The target was thioredoxin from Strongyloidea, a small protein whose active site carries a pair of cysteines, Cys24 and Cys27. The surface around that site posed a particular chemical problem. Trp23, Cys24, Gly25 and Pro26 sat beside loops containing Ile52 and Asp53, Val64 to Pro68, and Thr83 to Ile86. Most of these side chains were nonpolar and few carried a charge, so much of the available hydrogen bonding lay in the backbone rather than in the side chains. A binder had to cover the oily patches closely while leaving none of its own polar groups buried without a partner.

Target sequence: VIVSVIQVINSTSPVVVDFHADWCGPCRTLGPRLEEKVSGRNGAVLMAKINIDQAGELAMDYGVTAVPTVMSFKNGERIGMFTGVISDDEIDDFLDDAVNH

The binder was a nanobody, a single antibody domain of 118 residues, numbered here sequentially along the chain. The replacements all fell in its third hypervariable loop, CDR3, or in the residues at the edge of that loop.

Starting nanobody: QVQLVQSGGGLVQAGGSLRLSCAASVRGFSITTMGWYRQAPGKQRELVADISSDGSTNYADSGKGRFTISRDNAKNTVYLQMNRLKPEDTAVYYCHAEFEGESAFDAWGQGTQVTVSS

The structures were computer models, and whether each change helped or hurt binding was likewise a computed prediction that no experiment has checked. For the starting nanobody, the modelling did not settle on a trustworthy placement against thioredoxin, so its contacts could not be described. It served as the first baseline.

Trial 1 tested the replacement F105A, late in CDR3, and predicted binding was reduced. Phenylalanine offers a broad, nonpolar aromatic ring, whereas alanine offers a single methyl group. Neither version gave a reliable placement, so no contact could be compared. The loss of the ring's nonpolar surface was a plausible reason, though only an inference. The baseline kept Phe105.

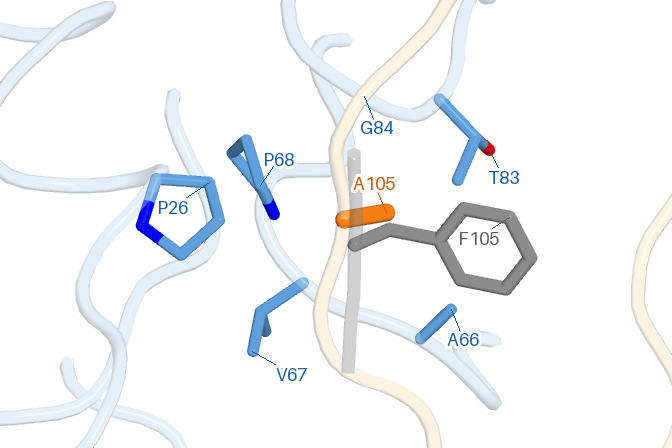
In this close-up of F105A, the old side chain is gray, the new one orange, and the target's Pro26, Ala66, Val67, Pro68, Thr83 and Gly84 are blue. These views use one predicted model apiece and draw its polar contacts as dashes; only those that persist from model to model count as bonds in the text.

Trial 2 moved two positions back along the loop with the replacement S103W. Again predicted binding was reduced. The exchange put a large, mostly nonpolar indole where there had been a small hydroxyl group. With no dependable placement before or after, the contacts did not explain the result; the change from polar to largely nonpolar may have suited this position poorly. Ser103 stayed in the baseline.

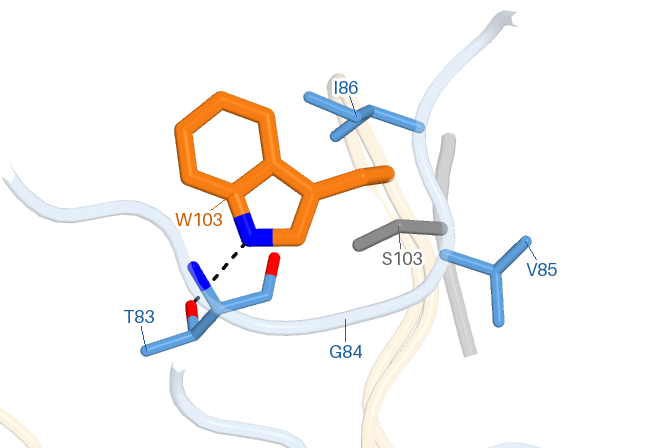
Close-up of S103W with the target's Thr83, Gly84, Val85 and Ile86.

Trial 3 returned to the aromatic position with F105Y, a replacement that left predicted binding unchanged. Tyrosine keeps the aromatic ring of phenylalanine and adds a hydroxyl group. The models still gave no contacts to compare, but the result was consistent with the ring being the useful feature and the added hydroxyl making little difference. Because nothing was gained, the baseline still carried Phe105.

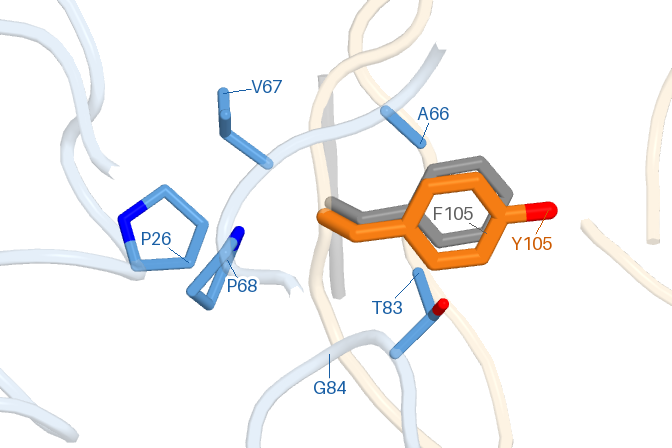
Close-up of F105Y with the target's Pro26, Ala66, Val67, Pro68, Thr83 and Gly84.

In trial 4 the replacement was S103M, and predicted binding was reduced. Methionine is flexible and unbranched, quite unlike the rigid indole tried earlier at this position, but it too is nonpolar. No reliable contacts were available for either version. One inference fitted both trials: a nonpolar side chain was a poor exchange for the polar serine. The baseline was still the starting nanobody.

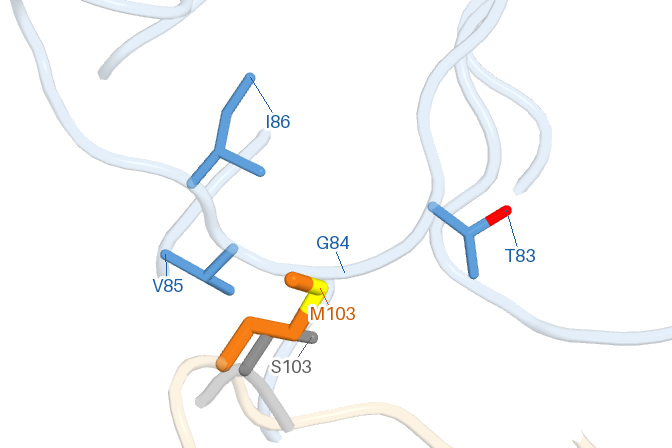
Close-up of S103M with the target's Thr83, Gly84, Val85 and Ile86.

Trial 5 tested A107T, at the end of CDR3, and predicted binding was unchanged. This time the variant's placement could be read. The side chain of the binder's Thr107 made a hydrogen bond to the backbone of the target's Thr65 and lay against the target's Ala66. Alanine has no side-chain group able to form such a bond, yet the new contacts brought no predicted gain, and they did not show why. Ala107 remained in the baseline.

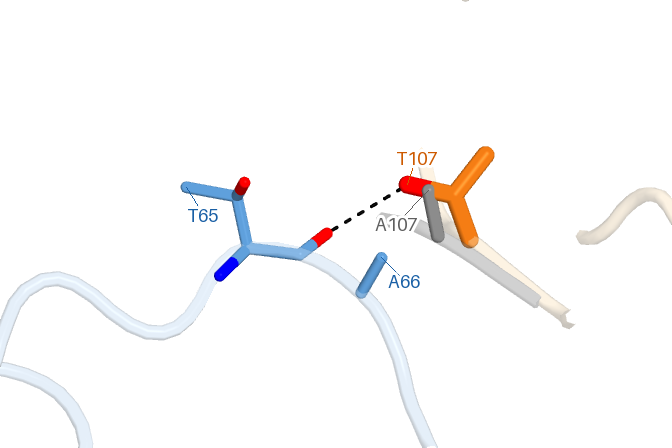
Close-up of A107T with the target's Thr65 and Ala66.

Trial 6 made three replacements together, H96D, S103P and F105H, and predicted binding was reduced. The set put an acid at the start of CDR3, exchanged a hydroxyl-bearing residue for rigid proline, and turned a nonpolar ring into a more polar one. No trustworthy placement existed on either side of the comparison. Since the three changes arrived together, the loss could not be assigned to any one of them. None was carried forward.

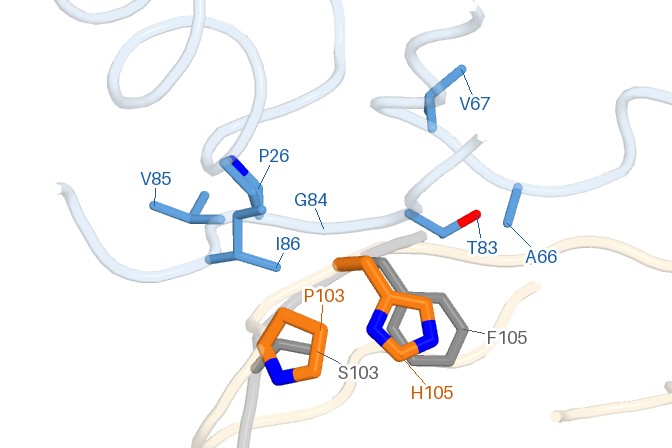
Close-up of F105H and S103P with the target's Pro26, Ala66, Val67, Thr83, Gly84, Val85 and Ile86.

Trial 7 came back to the end of the loop with A107S, and here predicted binding was improved. The side chain of the binder's Ser107 formed a hydrogen bond to the backbone of the target's Thr65 and touched the target's Ala66. These were the same contacts that Thr107 had made, so they could not explain why serine fared better. Serine lacks threonine's extra methyl group, and its smaller size may have been the easier fit. Ser107 entered the baseline.

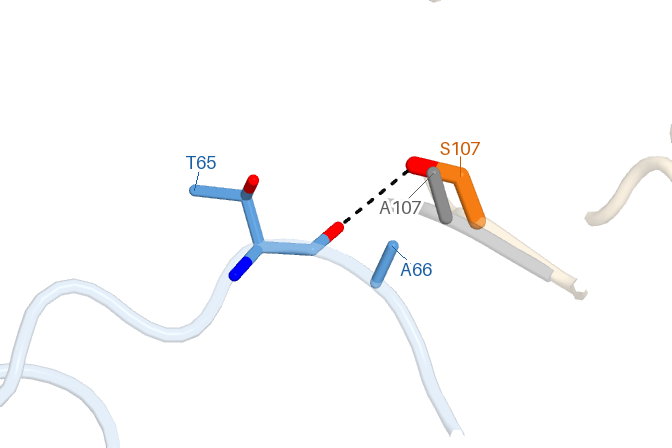
Close-up of A107S with the target's Thr65 and Ala66.

Trial 8 tested D106A, next to the new serine, and predicted binding was improved. Before the change, the binder's Asp106 lay against the target's Trp23 and Cys24, while its backbone shared a hydrogen bond with the backbone of the target's Val67. Ala106 kept the backbone bond and the contact with Trp23 but lost the one with Cys24. An improvement with fewer contacts suggested that a negative charge had been poorly placed against these uncharged neighbors. The baseline now carried Ala106 and Ser107.

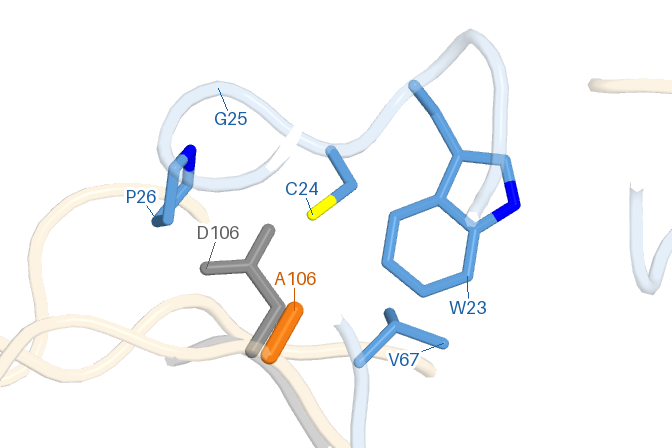
Close-up of D106A with the target's Trp23, Cys24, Gly25, Pro26 and Val67.

Trial 9 combined E98D, S103K and A106G, and predicted binding was greatly improved. The binder's Glu98 had made a side-chain hydrogen bond to the backbone of the target's Gly25 and had touched Pro26. The shorter Asp98 kept both contacts and added one with Cys24. At position 103, serine had made only marginal contact with the target's Thr83 and Val85, while the side chain of Lys103 formed a hydrogen bond to the backbone of Thr83. Gly106 gave up alanine's contact with Trp23 but preserved the backbone bond with Val67. Elsewhere, the binder's Ser107 no longer touched Ala66. The new polar contact from Lys103 may have contributed, but the trial could not divide the gain among its three replacements. All three joined the baseline.

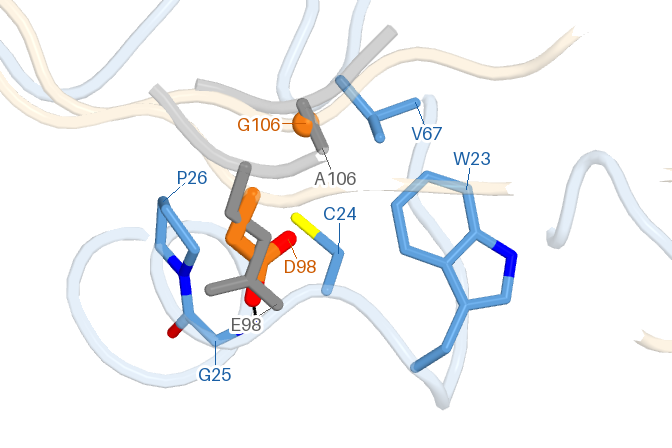
Close-up of A106G and E98D with the target's Trp23, Cys24, Gly25, Pro26 and Val67.

Trial 10 tested G106Q on this new baseline, and predicted binding was greatly reduced. The backbone bond with the target's Val67 survived, and the glutamine side chain gained contact with Trp23 and Pro26. The binder's Arg45 also reached Trp23, and Phe105 reached Thr83. In exchange, the binder's Asp98 lost both its hydrogen bond to the backbone of Gly25 and its contact with Pro26. The larger side chain probably disturbed Asp98's place beside Pro26, and the added contacts did not make up for it. The baseline kept Gly106.

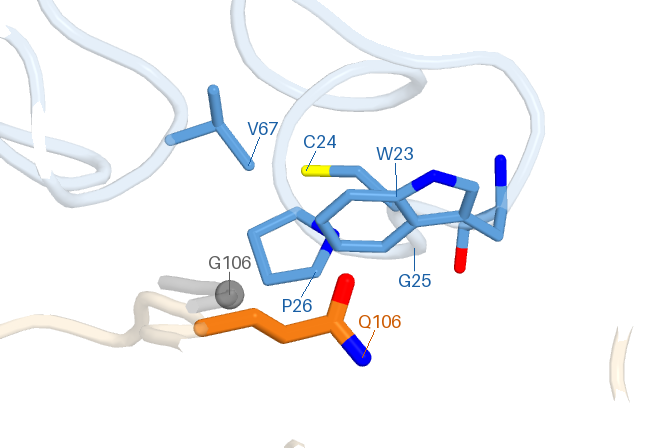
Close-up of G106Q with the target's Trp23, Cys24, Gly25, Pro26 and Val67.

Trial 11 put a longer, positively charged side chain at the same position with G106R. Predicted binding was greatly reduced. Arg106 lay against the target's Trp23, but the backbone bond with Val67 was gone and the whole nanobody had shifted in the model. Lys103 gained contact with Thr83. The binder's Tyr37, however, left Trp23, and its Arg45 lost both its contact and its salt bridge with the target's Asp53. The likely reason was that the loop could not accommodate so large a side chain without moving. Gly106 stayed in place.

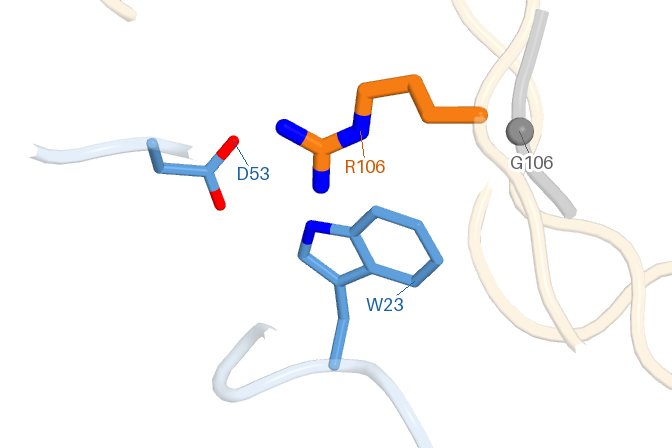
Close-up of G106R, with the old binder laid onto the new pose, showing the target's Trp23 and Asp53.

Trial 12 tested A97P, near the start of CDR3, and predicted binding was greatly reduced. The binder's Ala97 had made only a marginal contact with the target's Trp23, so little direct contact was at stake. With proline there, the model no longer gave a reliable placement. Proline's ring restricts the backbone, so the replacement may have altered the shape of the loop that carried the other contacts. Ala97 was retained.

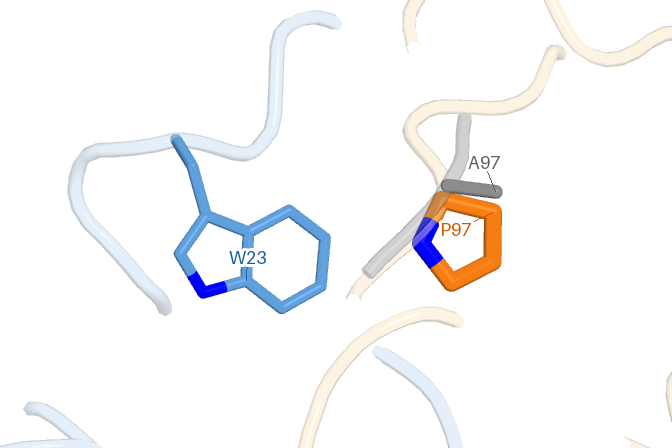
Close-up of A97P, with the variant laid onto the earlier design's pose, showing the target's Trp23.

Trial 13 tested A104M, and the outcome was again a great reduction in predicted binding. The binder's Ala104 had nestled against the target's Pro26 and Val85, and its backbone had shared a hydrogen bond with the backbone of Val85. The methionine variant had no dependable placement in which to look for these contacts. Both residues are nonpolar, so size was the more likely difficulty: the longer side chain probably did not fit where alanine had. The baseline did not change.

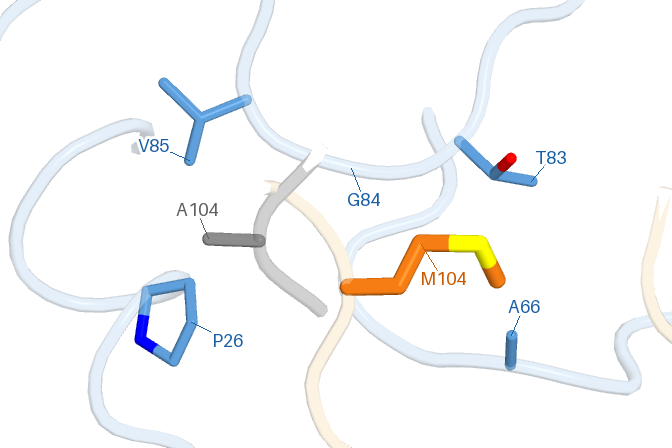
Close-up of A104M with the target's Pro26, Ala66, Thr83, Gly84 and Val85.

Trial 14 brought together H96I, F105W and G106K, and predicted binding was greatly reduced. In the baseline, the binder's His96 touched the target's Trp23, Phe105 touched Ala66, and the backbone of Gly106 bonded with that of Val67. None of these could be confirmed in the variant, whose placement was unreliable. Larger side chains at position 106 had already done badly on their own, so G106K may have contributed, but the trial did not separate the three. The baseline kept all three original residues.

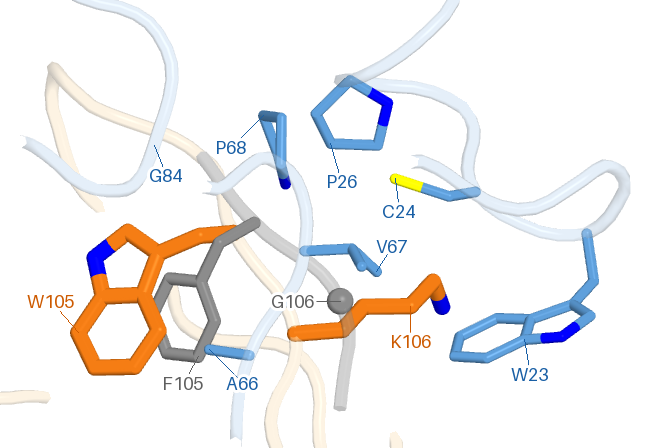
Close-up of F105W and G106K with the target's Trp23, Cys24, Pro26, Ala66, Val67, Pro68 and Gly84.

Trial 15 tested G106W by itself, and predicted binding was greatly reduced. A large aromatic side chain might seem a natural partner for the target's nearby Trp23 and Pro26. Instead, the model lost its reliable placement, and with it any assurance of the backbone bond to Val67. As with glutamine and arginine, the added bulk was the probable cause. Gly106 remained.

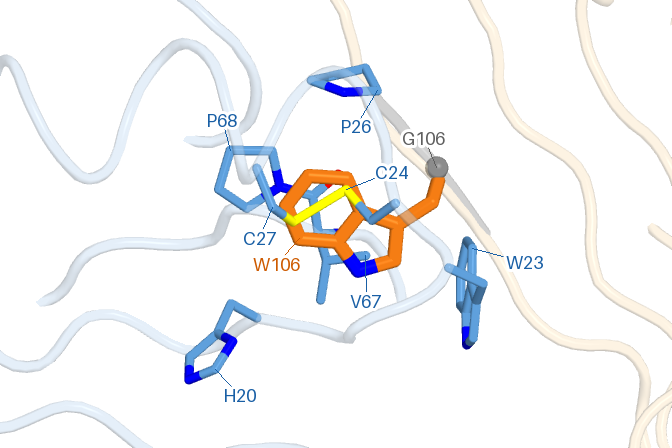
Close-up of G106W, with the variant laid onto the earlier design's pose, showing the target's His20, Trp23, Cys24, Pro26, Cys27, Val67 and Pro68.

Trial 16 tested D98F, and predicted binding was greatly reduced. The side chain of the binder's Asp98 had bonded to the backbone of the target's Gly25 and had touched Cys24 and Pro26. Phenylalanine could offer nonpolar contact but no side-chain hydrogen bond, and the variant had no trustworthy placement. Losing that polar partner for Gly25 was the likeliest reason. Asp98 stayed in the baseline.

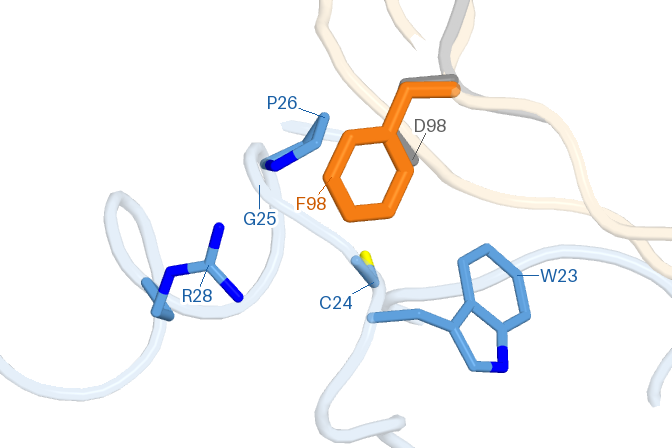
Close-up of D98F, with the variant laid onto the earlier design's pose, showing the target's Trp23, Cys24, Gly25, Pro26 and Arg28.

The best design overall was therefore the baseline set in trial 9. It differed from the starting nanobody by E98D, S103K, A107S and, by way of alanine, D106G. Its predicted binding was greatly improved over the start, and its modelled placement was a confident one.

Final nanobody: QVQLVQSGGGLVQAGGSLRLSCAASVRGFSITTMGWYRQAPGKQRELVADISSDGSTNYADSGKGRFTISRDNAKNTVYLQMNRLKPEDTAVYYCHADFEGEKAFGSWGQGTQVTVSS

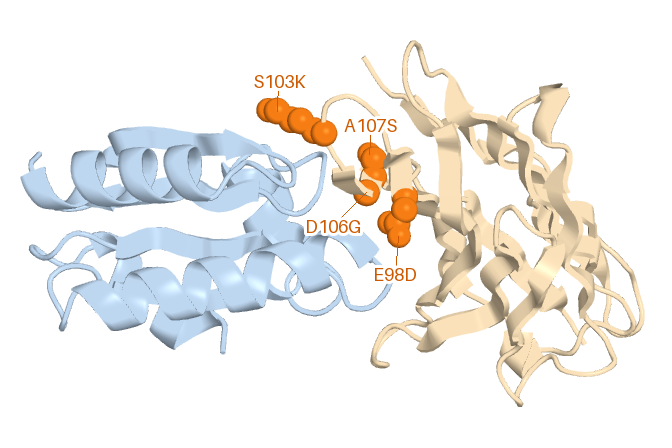
The whole final complex, with the target in pale blue, the binder in pale orange, and the side chains that differ from the start as orange spheres.

Taken together, the predictions favored a binder that met this surface with a closely fitted CDR3, using small residues where space was tight and polar side chains where the target's backbone was within reach. Position 106 gave the clearest lesson. It favored a very small, uncharged residue: alanine improved on aspartate, while glutamine, arginine and tryptophan each did much worse than glycine. Whether glycine itself surpassed alanine was not isolated.

Position 98 favored a short acid that could bond to the backbone of Gly25, and phenylalanine was a poor substitute. The advantage of aspartate over glutamate was seen only in a combined trial. Position 103 disfavored tryptophan and methionine; lysine, bonding to the backbone of Thr83, looked promising but was also tested only in company. At position 107, serine was favored over alanine, whereas threonine gave no gain despite making the same contacts.

Position 105 favored a nonpolar aromatic ring facing Ala66. Tyrosine was tolerated and alanine was not, while histidine and tryptophan appeared only in combinations that did worse. Position 104 favored small alanine, and position 97 was a place to avoid proline. His96 touched Trp23, but it was never varied alone, so its importance remained open.

Outside the varied positions, the final model placed the binder's Trp108 across Trp23, Ile52 and the stretch from Val64 to Val67, Tyr37 against Trp23, and Arg45 in a salt bridge with Asp53. None of these was replaced in any trial, so their value was inferred from contacts alone. For a new binder, the predictions favored keeping that framework support, matching the exposed backbone with well-placed polar side chains, and avoiding bulk at positions 104 and 106.